Nanobody mutations against a DUF5615 domain-containing protein

The target is a DUF5615 domain-containing protein from unclassified Betaproteobacteria.

Target sequence: MATTMRVLLDESVPKAFGFSLAPHFVRTAQAAGFGGLLNGELLAALKAADYEVLITFDQNLPYQQNSNLPVPVVVLRAKNNRIETALRFVPEVLALLAAPLKPGVIVLDSDA

Starting nanobody, numbered sequentially along the chain: EVQLVESGGGLVQAGGSLRLSCVASGIGANTDYMAWYRQPPGNERDWVATIIGKLIRYADSVKGRFTVSRDNAKNTLYLQMNSLEPEDTATYYCWDPVNEIWGQGTLVTVSS

The predicted pose of the binder on its target:
């Protein structure tokens, strides 16, 4: 049985990428009302609002925290964050979202 | 600039078939990263299908009945719709996340 996940995109991820993850519930940090929050505050806020996964191109985000991550953080590793680049990750992101994830860092590298 | 034009909509009886086309034109046109959405009368736009490189995904409500294909020589994305049901009645749109462009839509009406 496929489940839908509640997914947050930080500001580094193009908004249009979220449509590619349909039917999952996807919001940018700004659309979710978390604009301007620092990374630790963002992680706490998204957890409190029952978001289950954060997706980011920012490789430093999960390692800037003094505490354990409250949710899985999927880091998209690539040379840039243009929409064409982000779309290359869709198959792997969908595969990850198909099953429950443990809090922690998951790095995807589809850069050729 | 990129333009998307859908065609092939019309009135069809339940159990029938239609083939929709989405022609992409202009500098930067693509058919590699595209989607079909539909908007039933009086409702929100719903995801139908996505093609991203080799990956093709369908909404559960259309699996086994709808097929996406493309002809890159013509910059055209197709949606073959078989075994149509009255609930498939909607305006169908193609979506280009790379250029962030929607088509203007083509109406499909399925009568019982």
């Amino acid at each position: 049985m496929a489940t839908t996940m509640r997914v947050l995109l930080d500001e580094s991820v193009p908004k249009a990428f979220g449509f590619s993850l349909a039917p999952h519930f996807v919001r940018t940090a700004q659309a979710a009302g978390f604009g301007g929050l620092l990374n630790g505050e963002l992680l706490a806020a998204l957890k409190a609002a029952d978001y289950e996964v954060l997706i980011t191109f920012d490789q430093n985000l999960p390692y800037q925290q003094n505490s354990n991550l409250p949710v899985p953080v999927v880091v998209l590793r690539a040379k840039n964050n243009r929409i064409e680049t982000a779309l290359r990750f869709v198959p792997e992101v969908l595969a990850l979202l198909a099953a429950p994830l443990k809090p922690g860092v998951i790095v995807l590298d589809s850069d050729a | 600039e990129v333009q998307l034009v859908e065609s092939g909509g019309g009135l069809v009886q339940a159990g029938g078939s239609l083939r929709l086309s989405c022609v992409a034109s202009g500098i930067g046109a693509n058919t590699d990263y595209m989607a079909w959405y539909r908007q039933p009368p009086g409702n929100e736009r719903d995801w139908v299908a996505t093609i991203i490189g080799k990956l093709i995904r369908y909404a559960d409500s259309v699996k086994g009945r709808f097929t996406v294909s493309r002809d890159n020589a013509k910059n055209t994305l197709y949606l073959q719709m078989n075994s149509l049901e009255p609930e498939d009645t909607a305006t169908y749109y193609c979506w280009d996340p790379v250029n962030e462009i929607w088509g203007q839509g083509t109406l499909v009406t399925v009568s019982s």

All structures and outcomes here are computed predictions, with no measured affinities behind them.

The first candidate pairs N99->R with E100->M in the binder's CDR3, and is predicted to be severely damaging relative to the starting design. Originally N99 makes no steady contact, while E100 rests against target A16 in a helix. The mutant has no reliable pose, so its contacts cannot be read. Removing a negative charge and adding a positive one may upset the loop, but neither mutation can be blamed alone.

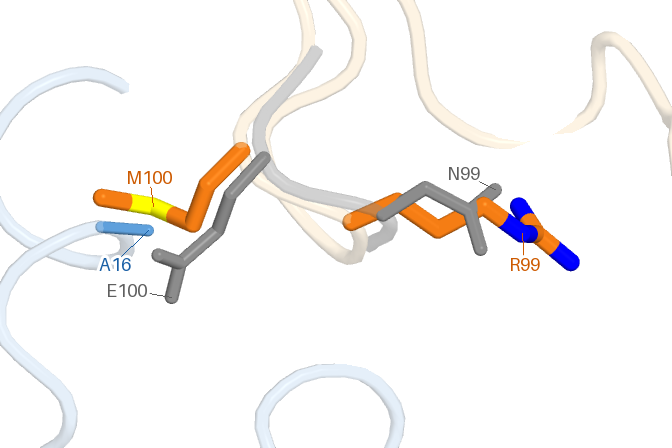
N99->R and E100->M overlaid on the earlier pose near target A16, with old side chains gray, new ones orange and target residues blue. Dashes in these pictures mark polar contacts in a single prediction; some don't hold up in repeat predictions, and the text doesn't count them.

R57->D, in CDR2, is far inferior to the starting design by the score. Binder R57 hydrogen-bonds to the backbone of target S20 and A22, where a helix gives way to a loop, and lies against target L94. Aspartate is short and cannot donate hydrogen bonds to backbone carbonyls, which may be why no convincing complex emerges.

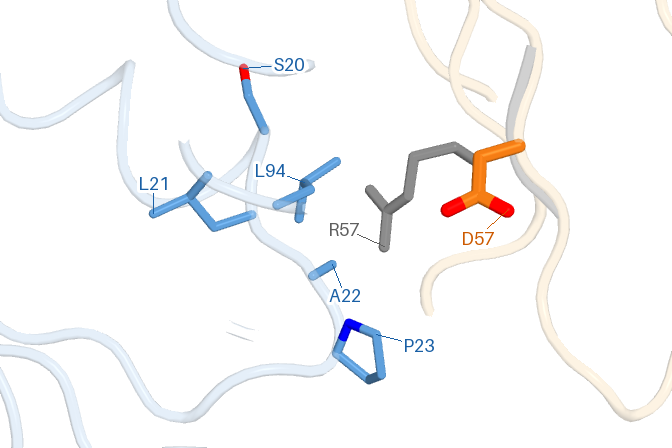
R57->D overlaid on the earlier pose, with target S20, A22 and L94.

E100->I alone is predicted to be very harmful. The glutamate's contact with target A16 gives way to an uncertain placement of the whole binder. A hydrophobic side chain might seem a natural partner for alanine, so that contact does not explain the loss.

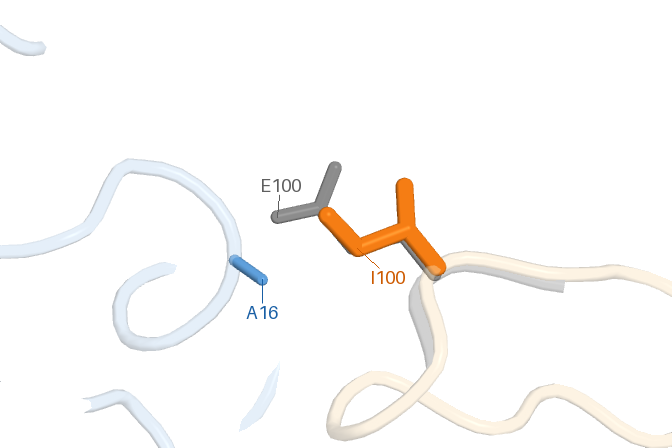
E100->I overlaid on the earlier pose beside target A16.

Combining L55->P with R57->K is predicted to be strongly damaging. Binder L55 touches target P91 in the starting design, and the mutant cannot be placed with confidence. Proline may constrain the CDR2 backbone, while lysine keeps the charge but lacks arginine's broad array of hydrogen-bond donors. Either could be responsible.

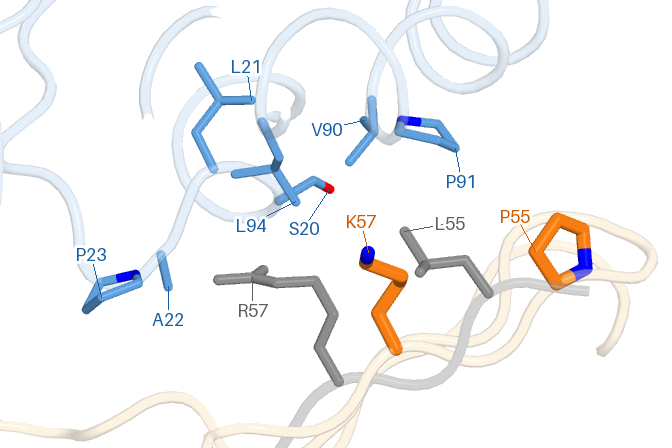
L55->P and R57->K with target S20, A22, P91 and L94.

By the score, R57->T is also far inferior, and it yields no dependable pose. Threonine can donate a hydrogen bond, but probably cannot span the distance to target S20 and A22 or cover L94. Since it is neutral, the earlier loss with aspartate is unlikely to reflect only an added negative charge.

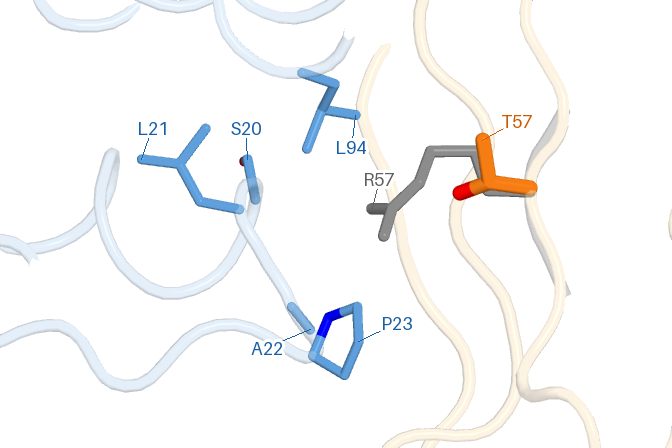
R57->T with target S20, A22 and L94.

E100->G is predicted to do great harm, so the starting design remains the running best. Glycine removes the side chain that meets target A16, and the binder's position becomes unclear. With isoleucine also disfavored, the glutamate may support the shape or charge balance of CDR3 in this design.

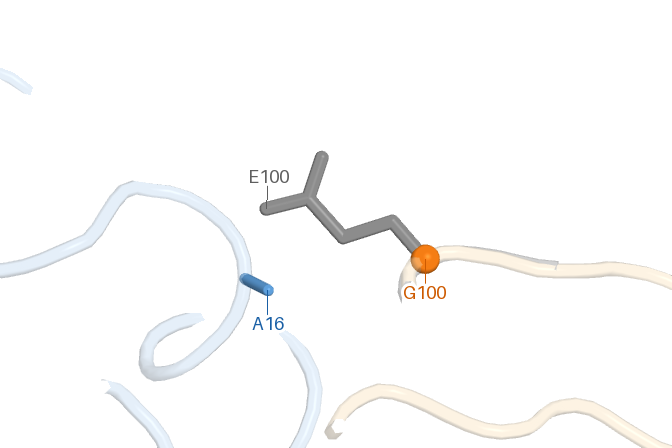
E100->G overlaid on the earlier pose beside target A16.

Y33->S, in CDR1, is predicted to be advantageous and is carried into the running best. The tyrosine lies against target L87, whereas the serine has no steady contact at this stage, and the binder shifts. Binder I52 moves from target V90 to F19 and S20, and binder P97 gains F19. Binder L55 leaves target P91 and now meets V90, while binder V98 loses target E84. The benefit seems indirect: removing a bulky ring may let the other loops settle around target F19.

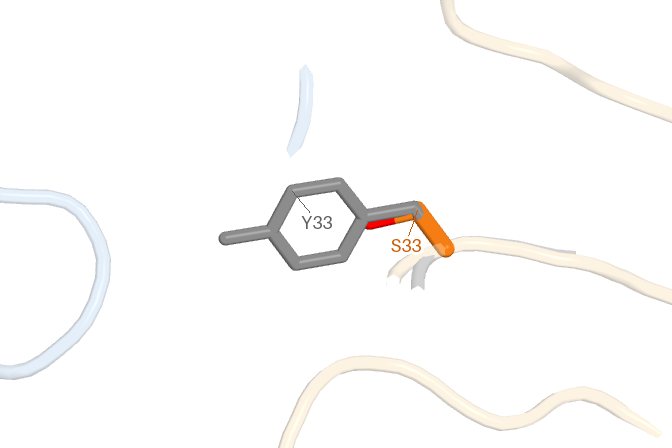
Y33->S with the old binder overlaid on the new pose and no target residue near enough to draw.

On that background, T50->I with L55->I is predicted to be highly damaging. In the running best, binder T50 only grazes target F19 and A22, and L55 leans on target V90. The double mutant has no trustworthy pose. Extra bulk at 50 or branching nearer the backbone at 55 could spoil the fit, but the effects are not separated.

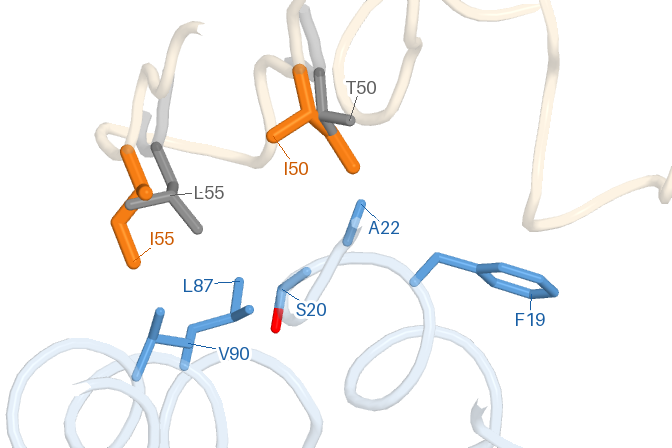
T50->I and L55->I with target F19, A22, L87 and V90.

P97->I is inferior to the running best by the score. Isoleucine keeps the proline's contact with target F19 and adds A16, while binder W95 regains a contact with F19. These gains do not account for the decline. Whatever the cause, a wider set of contacts need not mean a better design.

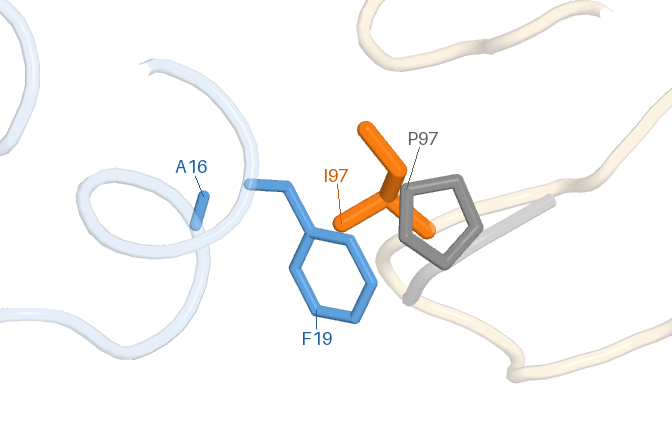
P97->I with target A16 and F19.

The mutation T50->R is predicted to be very harmful. A small residue at the edge of target F19 and A22 becomes long and charged, and no reliable binding arrangement remains. There is plausibly neither room for arginine nor a partner for its charge beside these nonpolar residues.

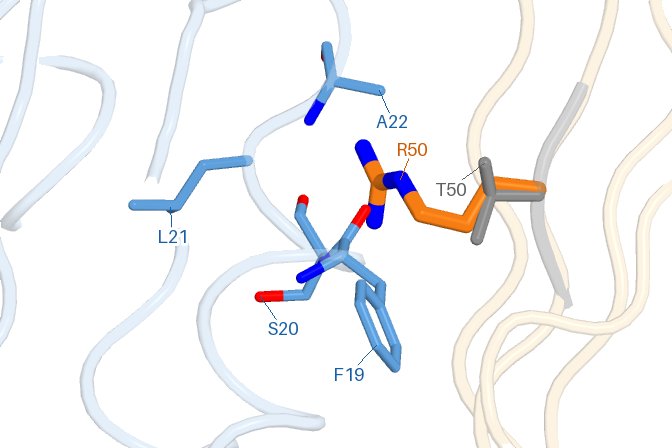
T50->R overlaid on the earlier pose, with target F19, S20, L21 and A22.

Together, I52->D and L55->F are far inferior to the running best by the score. Beforehand, binder I52 covers target F19 and S20, and L55 touches target V90; afterwards the pose is uncertain. Burying a carboxylate against the F19 ring would probably be costly, although this candidate alone cannot assign the loss.

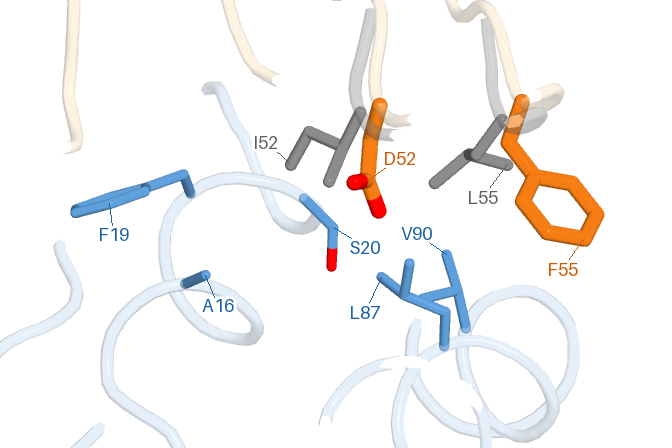
I52->D and L55->F overlaid on the earlier pose, with target F19, S20, L87 and V90.

R57->E is predicted to be severely damaging. The arginine's hydrogen bonds to target S20 and A22 and its contact with L94 have survived the shift in pose, but with glutamate the binder finds no clear position. Glutamate reaches farther than aspartate, yet it likewise offers acceptors where the target backbone appears to need donors.

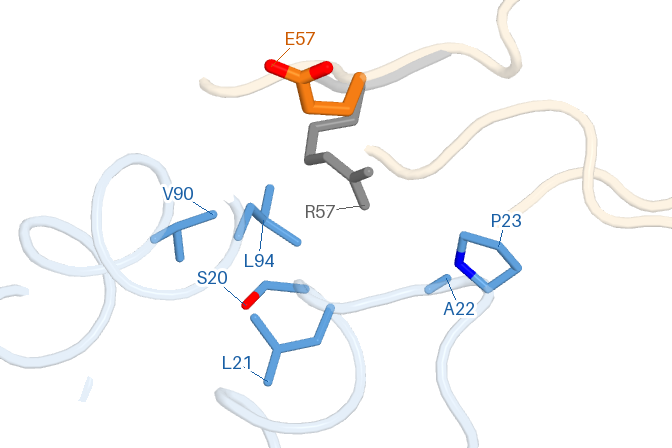
R57->E overlaid on the earlier pose, with target S20, A22 and L94.

The pair I52->F and P97->F is predicted to be harmful. The pose shifts, and binder residue 52 leaves target F19 and S20 for L87 and V90. Binder F97 keeps target F19 and adds S20 and L87, while binder W95, V98 and E100 contact target F19, E84 and A16, respectively. This resembles the starting arrangement, so the two rings may undo some of the repositioning that came with S33.

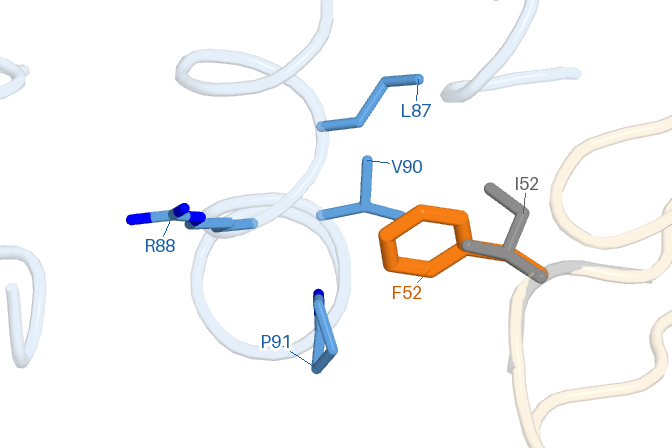
I52->F with the old binder overlaid on the new pose, showing target L87, R88, V90 and P91.

P97->Y with V98->L is superior by the score, and both mutations join S33 in the running best. Tyrosine maintains the contact with target F19, and leucine sits against that same ring where valine only brushed it. Fuller nonpolar coverage of F19 is a reasonable explanation, though the credit belongs to the pair.

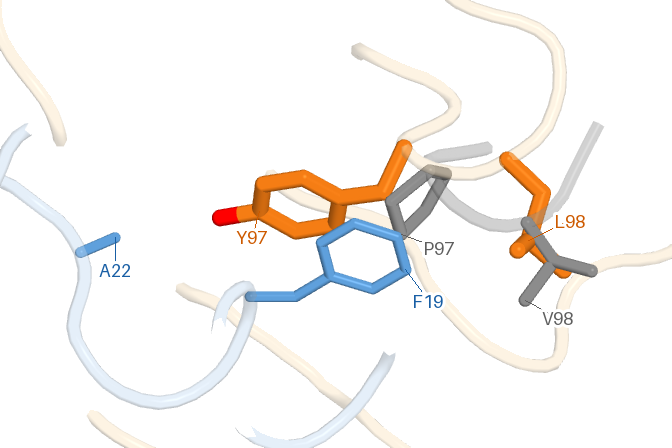
P97->Y and V98->L with target F19 and A22.

Against this running best, R57->G is predicted to be very damaging. Glycine has no side chain to bond with target S20 and A22 or to lie on L94, and the complex cannot be modelled confidently. The revised CDR3 apparently cannot make up for the missing arginine.

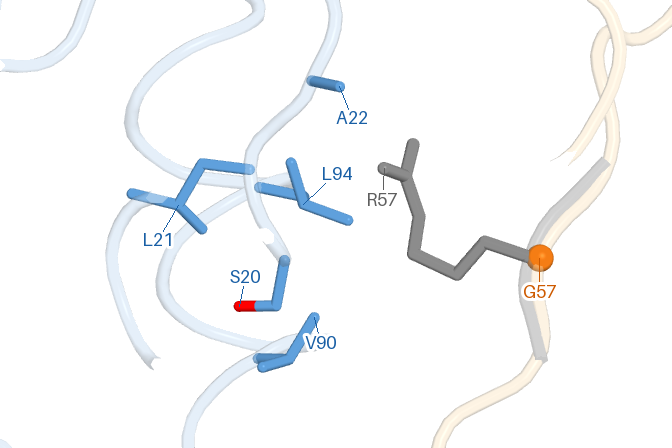
R57->G overlaid on the earlier pose, with target S20, A22 and L94.

L98->Y is predicted to be tolerated, with about the same standing as the running best, and L98 is retained. Either side chain contacts target F19, but with tyrosine, binder S33 loses a contact it has by now made with F19. The position seems to accept a larger side chain without profiting from it.

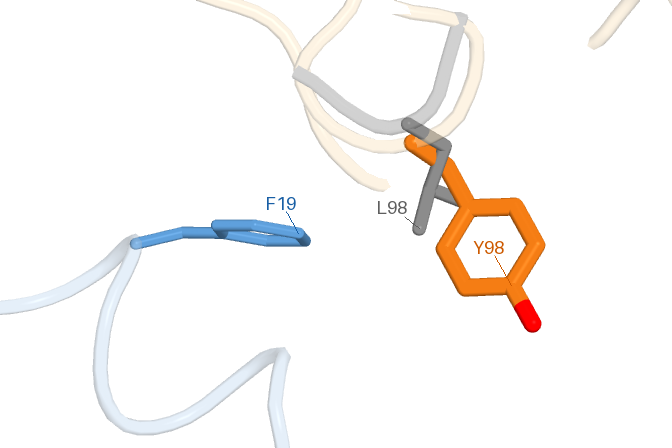
L98->Y beside target F19.

L55->F on its own is predicted to be helpful and is carried forward. In the running best, the leucine touches target S20 and L87. Phenylalanine keeps both and extends to V90, plausibly filling more of the largely nonpolar surface across these helices. This points to I52->D as the likelier culprit in the earlier pair, although CDR3 has changed in between.

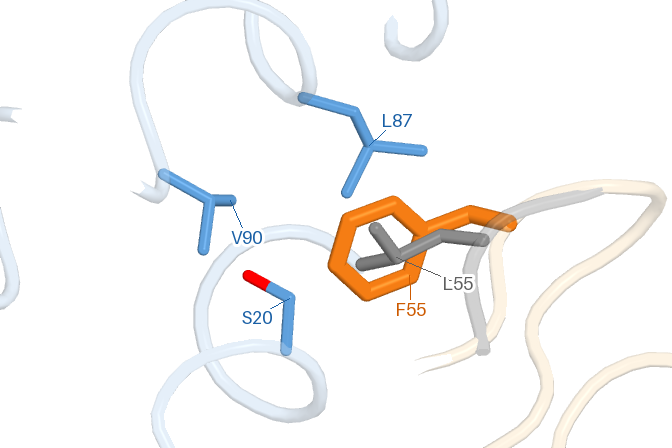
L55->F with target S20, L87 and V90.

The best design overall carries Y33->S, L55->F, P97->Y and V98->L. It is far superior to the starting design by the score, and its interface is predicted with confidence.

Final sequence: EVQLVESGGGLVQAGGSLRLSCVASGIGANTDSMAWYRQPPGNERDWVATIIGKFIRYADSVKGRFTVSRDNAKNTLYLQMNSLEPEDTATYYCWDYLNEIWGQGTLVTVSS

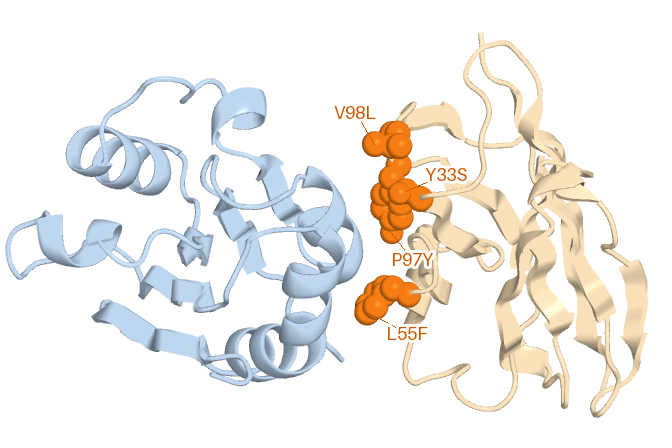
The whole final complex, with the target pale blue, the binder pale orange and the side chains that differ from the start as orange spheres.

The predictions favor a binder that combines a polar anchor with mostly hydrophobic packing. The anchor is binder R57, which bonds to the backbone of target S20 and A22 and rests on L94. Nearby, the binder's framework W47 covers target A22 and P23, though no mutation tests it. Target F19 is the center of the packing, surrounded by binder S33, I52, Y97 and L98. The favored side chains are a small one at 33, isoleucine at 52, which also reaches target A16 and S20, and tyrosine at 97 alongside leucine or tyrosine at 98. At binder position 55, phenylalanine is favored for spanning target S20, L87 and V90.

The predictions argue against replacing binder R57, putting arginine at 50 or isoleucine at 97, and probably against a negative charge at 52. They also suggest keeping E100, since every candidate replacing it in the starting design fares far worse, even though it is not among the final contacts. Added bulk is not favored everywhere, and a larger side chain is best judged by whether the binder stays seated around target F19 with its arginine anchor in place.